Client: The target is the bacterial UPF0250 protein PN36_04485: MNDEDIDLFDFPCEFSLKVMGKSADDFEVLIVKIVRRHCQDLGAVTTRSSKGGKYMSVTVAITAQSRIQLDALYTELSGHERVVMVL

The starting nanobody, numbered sequentially, is: QVQLQESGGGLVEAGGSLRLSCLGSGLISSFNDVGWFRQAPGKEREFVASIYRGGDTINYADSVKGRFTISRDNAKNTVYLQMSSLKPEDTAVYYCAGFEKRIGGVWGQGTQVTVSS

Consultant: Every structure and outcome here is a computed prediction, untested by experiment.

Client: What do the binder edits p.Asp33Asn, p.Ala97Leu and p.Ile103Leu do?

Consultant: Together they are predicted to be damaging. Asp33 originally hydrogen-bonds to target Tyr74, while Ala97 and Ile103 rest against target Leu87 and Leu8. The mutant cannot be placed reliably, so its contacts are unknown.

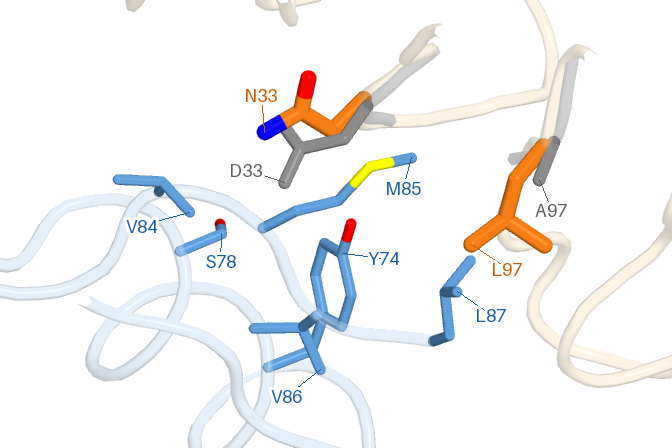
Edits p.Asp33Asn and p.Ala97Leu overlaid on the earlier pose near target Tyr74 and Leu87, with old side chains gray, new ones orange and target residues blue. Each close-up shows one of several predicted models, with close polar atoms joined by dashes; the description keeps to bonds found in a majority of the models.

Client: And p.Val34Ala, p.Gly35Tyr and p.Arg102Lys?

Consultant: They are expected to hurt. Val34 and Gly35 graze target Met85, and Arg102 meets target Asp5 and Ile6. Tyrosine may be too large at 35, but no dependable pose confirms that.

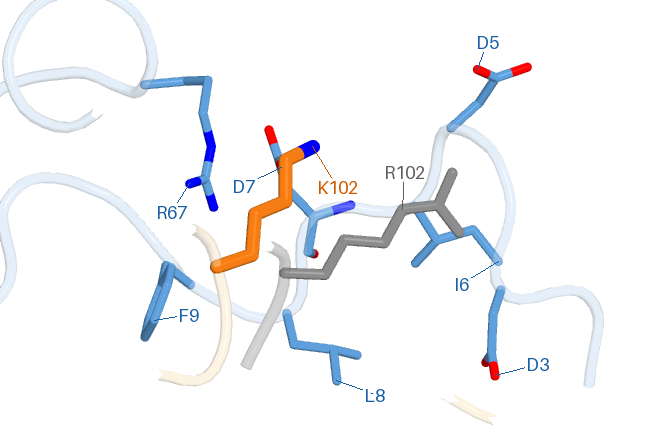
Edit p.Arg102Lys overlaid on the earlier pose near target Asp5 and Ile6.

Client: What about p.Ser50Asn, p.Phe99Tyr and p.Gly104Pro?

Consultant: This mutant is predicted to be damaging, and its placement is uncertain. It may disturb Ser50's hydrogen bond to the target Val84 backbone, or push a hydroxyl into Phe99's hydrophobic site among target Leu17, Tyr74 and Leu87.

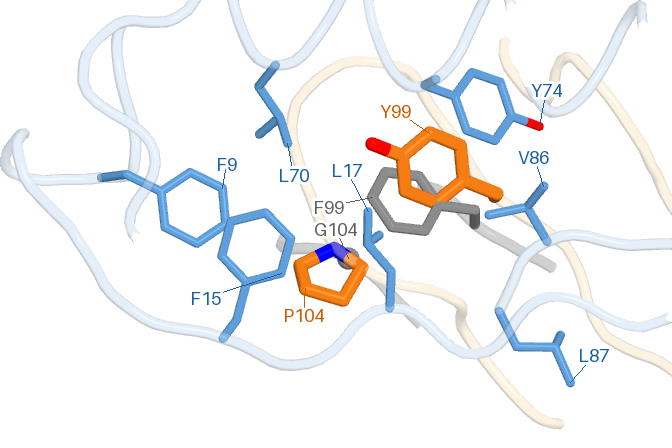
Edits p.Phe99Tyr and p.Gly104Pro with target Phe9, Leu17 and Tyr74.

Client: How do p.Asn59Thr, p.Arg102Leu and p.Gly104Ser fare?

Consultant: They are expected to hurt, leaving no trustworthy pose. Asn59 originally touches target Val84, and Gly104 skims target Phe9. Removing Arg102's positive charge beside target Asp5 might contribute.

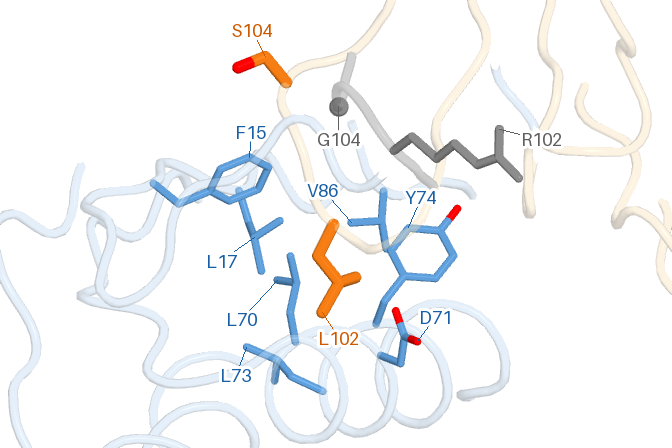
Edits p.Arg102Leu and p.Gly104Ser overlaid on the earlier pose near target Phe15, Leu70 and Tyr74.

Client: Suppose the edits are p.Ser50Leu, p.Ala97Leu and p.Phe99Tyr?

Consultant: That set is predicted to be damaging. Leucine lacks Ser50's hydrogen-bonding hydroxyl, and larger residues at 97 and 99 could crowd target Leu87, though the mutant's geometry is unresolved.

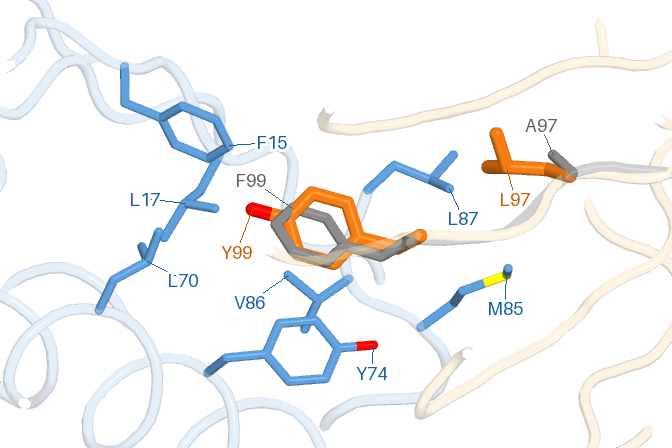
Edits p.Phe99Tyr and p.Ala97Leu overlaid on the earlier pose near target Tyr74 and Leu87.

Client: And p.Asp33Tyr with p.Gly98Tyr?

Consultant: The pair is expected to hurt. Asp33 bonds to target Tyr74, and Gly98 brushes target Met85 and Leu87. Two added rings may not fit, but no reliable arrangement emerges.

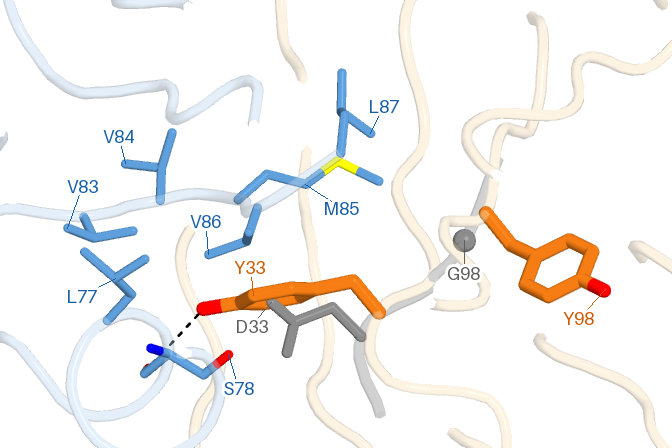
Edits p.Asp33Tyr and p.Gly98Tyr with target Ser78, Met85 and Leu87.

Client: What of p.Gly35Ala, p.Tyr52Arg and p.Phe99Trp?

Consultant: These are predicted to be advantageous, and the mutant becomes the running best. Ala35 settles against target Met85, which binder Phe37 releases. Tyr52 hardly reaches the target, whereas Arg52 hydrogen-bonds to its backbone at Ser78 and Val83. Trp99 keeps phenylalanine's contacts and adds target Phe15 and Val86. Fuller packing and new bonds could both contribute.

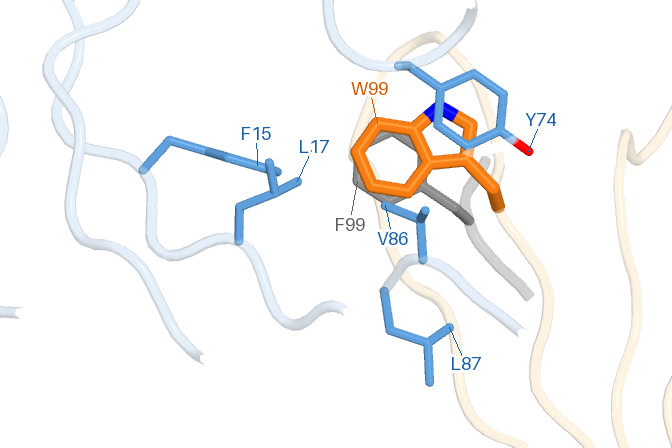
Edit p.Phe99Trp with target Phe15, Leu17, Tyr74, Val86 and Leu87.

Client: From there, p.Val34Met, p.Ser50Ile and p.Asn59Trp?

Consultant: They are predicted to be tolerated, without gain, and are not kept. Ile50 reaches target Met20, Val84 and Met85, where serine now only grazes Val84. Met34 and Trp59 retain their predecessors' contacts. Extra packing does not guarantee improvement.

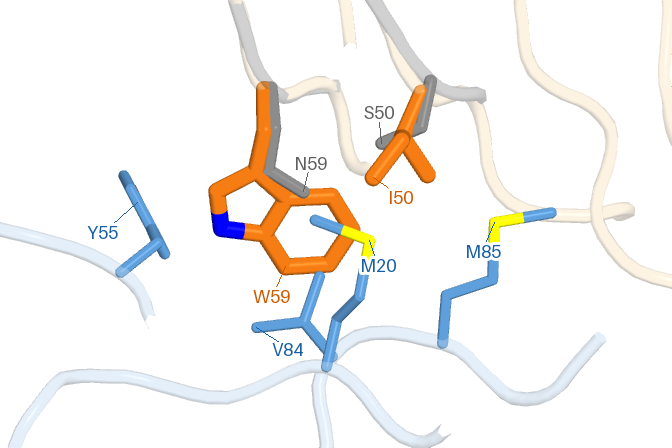
Edits p.Ser50Ile and p.Asn59Trp near target Met20 and Val84, with the old binder overlaid on the new pose.

Client: How about p.Val34Thr, p.Ile103Leu and p.Gly105Ser?

Consultant: These are expected to make little difference, so the running best stands. Leu103 and Ser105 gain packing against target Leu8 and Leu87, perhaps offset as Asn32 loses target Tyr74 and Trp99 loses target Val86.

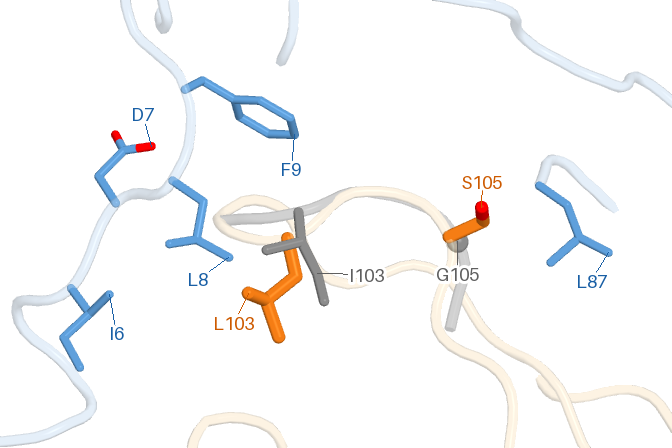
Edits p.Ile103Leu and p.Gly105Ser with target Leu8 and Leu87.

Client: And p.Asn32Tyr with p.Lys101Leu?

Consultant: This pairing is predicted to be damaging. Tyr32 adds a hydrogen bond to target Asp71, but position 101 trades its backbone hydrogen bond to target Arg67 for packing, possibly the greater loss.

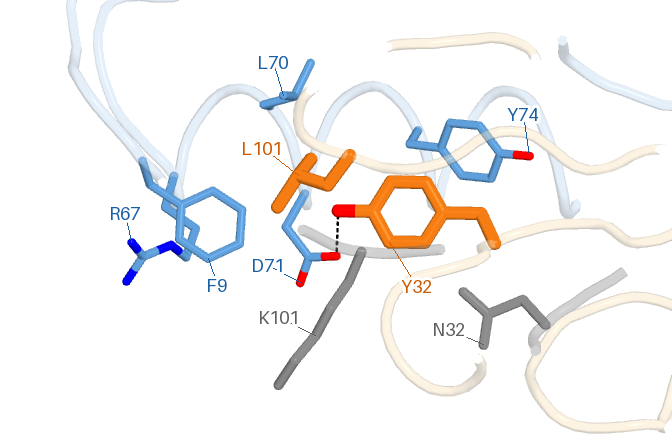
Edits p.Lys101Leu and p.Asn32Tyr with target Arg67, Asp71 and Tyr74.

Client: What follows from p.Asn32Leu, p.Ser50Leu and p.Ala97Phe?

Consultant: They are expected to hurt severely, with no credible pose. Ala97 already sits against target Leu87, so a phenyl ring may not fit, though the other edits could share responsibility.

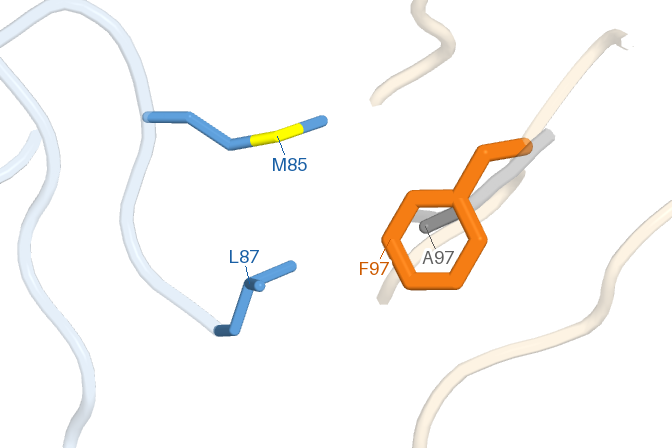
Edit p.Ala97Phe with target Met85 and Leu87.

Client: What about p.Asn32Tyr with p.Trp99Phe?

Consultant: The mutant is predicted to be damaging. Tyr32 again bonds to target Asp71, but the smaller ring at 99 gives up target Val86, which may loosen the hydrophobic fit in this pose.

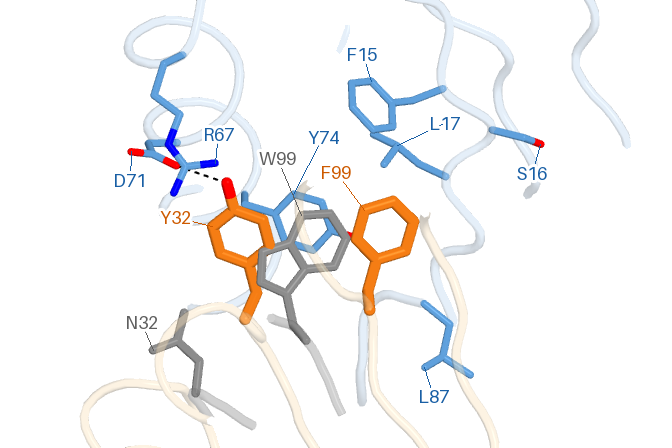
Edits p.Trp99Phe and p.Asn32Tyr with target Phe15, Asp71 and Tyr74.

Client: And p.Asn32Lys, p.Ala97Asn and p.Gly105Ala?

Consultant: They are expected to hurt. Position 32 loses target Tyr74, and polar Asn97 only skims target Leu87, where alanine packs. Ala105 gains contact with that leucine, apparently without compensating.

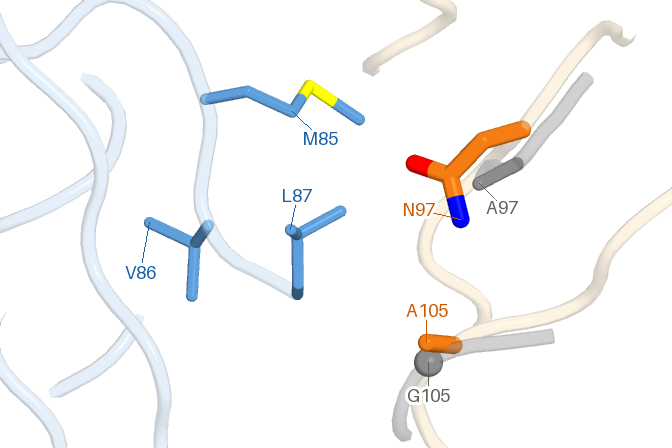
Edits p.Ala97Asn and p.Gly105Ala with target Met85, Val86 and Leu87.

Client: How do p.Ser50Gly and p.Arg102Gly fare?

Consultant: They are predicted to be highly damaging, and the binder's placement becomes uncertain. In the running best, Arg102 lies against target Asp7 and Ser50 grazes target Val84. Glycines remove both side chains and may make the loops too flexible.

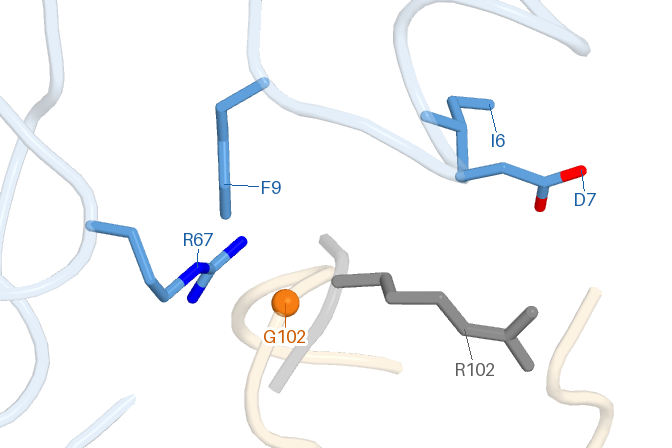
Edit p.Arg102Gly overlaid on the earlier pose near target Ile6 and Asp7.

Client: Suppose p.Asn32Tyr comes with p.Arg52Asn?

Consultant: That is expected to help, and both edits enter the running best. Tyr32 lies against target Tyr74, as asparagine does, while Asn52 loses arginine's bonds to target Ser78 and Val83 and finds no lasting partner. The contacts do not explain the gain.

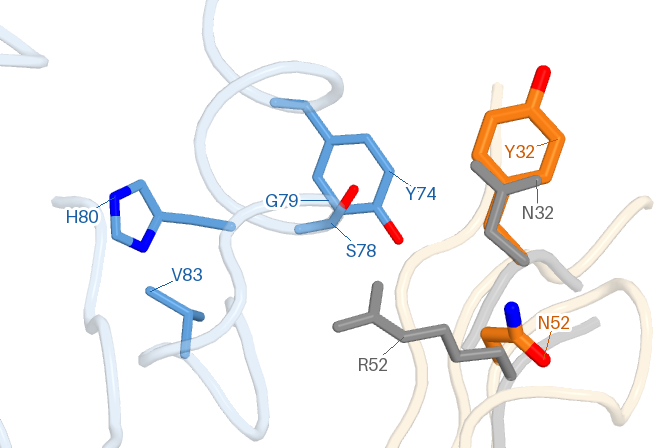
Edits p.Arg52Asn and p.Asn32Tyr with target Tyr74, Ser78 and Val83.

Client: What about p.Asp33Asn, p.Thr57Asn and p.Trp99Phe?

Consultant: This mutant is predicted to be advantageous and becomes the running best, in a shifted pose. Unlike the unengaged Thr57, Asn57 hydrogen-bonds to the target backbone at Ser78, His80 and Val83. Position 33 swaps a bond to target Tyr74 for one to the target Val86 backbone. Amides both donate and accept hydrogen bonds, which probably suits exposed backbone.

Phe99 touches target Phe9, Tyr74 and Leu87, a smaller patch than tryptophan covers, and binder Phe37, Ala97 and Trp107 leave target Leu87. The edits at 33 and 99 also occur in losing mutants, so context seems important, and no single edit earns the credit.

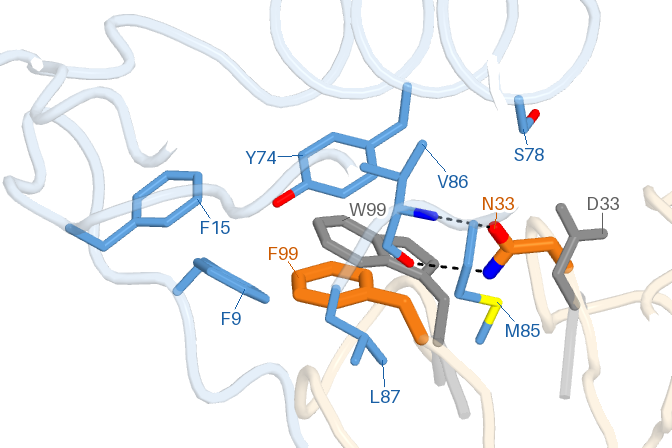
Edits p.Trp99Phe and p.Asp33Asn with target Phe9, Tyr74 and Val86.

Client: And p.Tyr32Ile, p.Arg102Met and p.Ile103Met?

Consultant: These are expected to hurt. Ile32 loses the bond to target Asp71, Met102 loses backbone bonds to target Glu4 and Leu8, and Met103 slips off that leucine. Met102's new packing against target Phe9, Phe15 and Leu70 seems insufficient compensation.

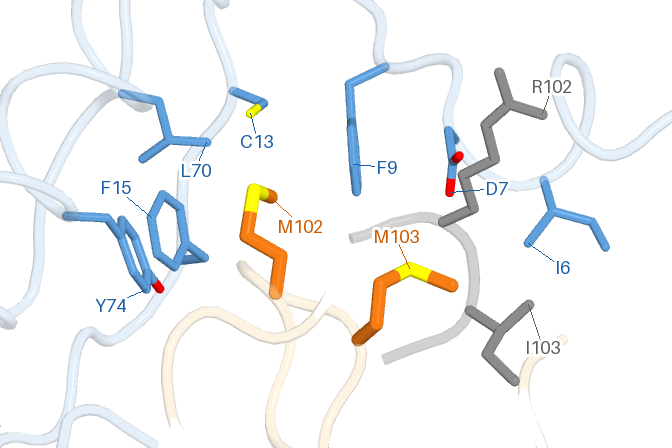
Edits p.Arg102Met and p.Ile103Met near target Phe9, Phe15 and Leu70, with the old binder overlaid on the new pose.

Client: What do p.Arg53Tyr and p.Asn57Ile do?

Consultant: They are predicted to be severely damaging. Tyr53 loses arginine's hydrogen bond to target Thr75. Ile57 still touches target Gly79 but cannot make asparagine's bonds, and binder Asn52 loses its bond to the target Ser78 backbone. This polar network probably matters greatly.

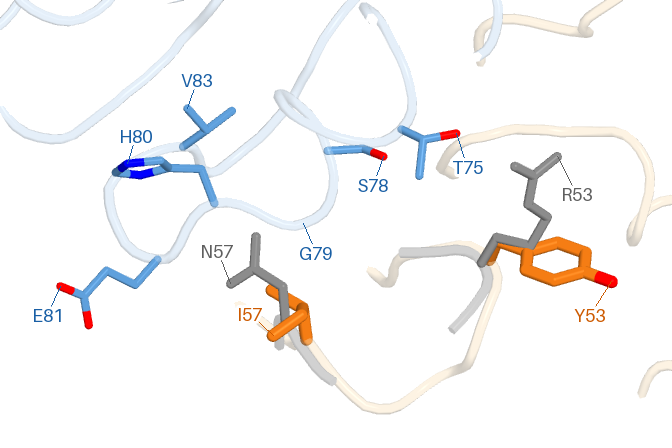
Edits p.Asn57Ile and p.Arg53Tyr with target Thr75, Ser78, His80 and Val83.

Client: Which design is best overall?

Consultant: The one carrying p.Asn32Tyr, p.Asp33Asn, p.Gly35Ala, p.Tyr52Asn and p.Thr57Asn, with Phe99 restored. It has a confidently modelled interface and is predicted to be far better than the start: QVQLQESGGGLVEAGGSLRLSCLGSGLISSFYNVAWFRQAPGKEREFVASINRGGDNINYADSVKGRFTISRDNAKNTVYLQMSSLKPEDTAVYYCAGFEKRIGGVWGQGTQVTVSS

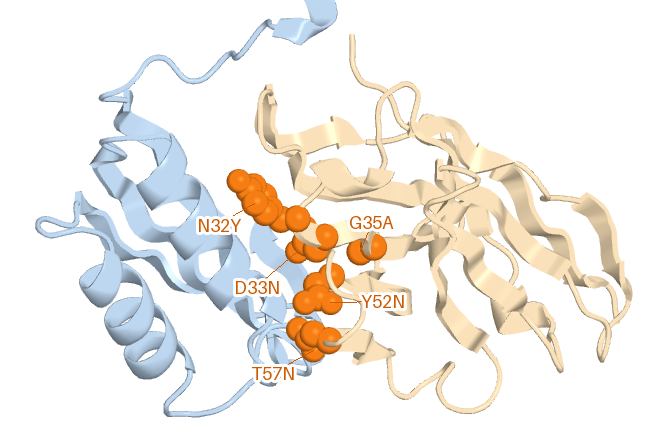
The final complex, with the target pale blue, the binder pale orange and side chains that differ from the start as orange spheres.

Client: What does this target want from a binder?

Consultant: The predictions favor hydrogen-bonding side chains in CDR2: Asn52, Asn57 and Asn59 facing the target backbone from Ser78 to Val83, and Arg53 facing target Thr75. In CDR1 they favor Tyr32 against target Asp71 and Tyr74, Asn33 at the target Val86 backbone, and small Ala35 against target Met85.

Aromatic residues cover the hydrophobic patches: framework Phe47 on target Met20, Tyr55 and Val84, and CDR3 position 99, phenylalanine or tryptophan depending on context, on target Tyr74 and Leu87. Lys101 bonds through its backbone to target Arg67, while Arg102 and Ile103 hold the target's N-terminal stretch.

The predictions disfavor enlarging Ala97, replacing Arg102, placing tyrosine at 99 and making 53 and 57 hydrophobic. Since every mutant combines edits, each of these preferences remains an inference.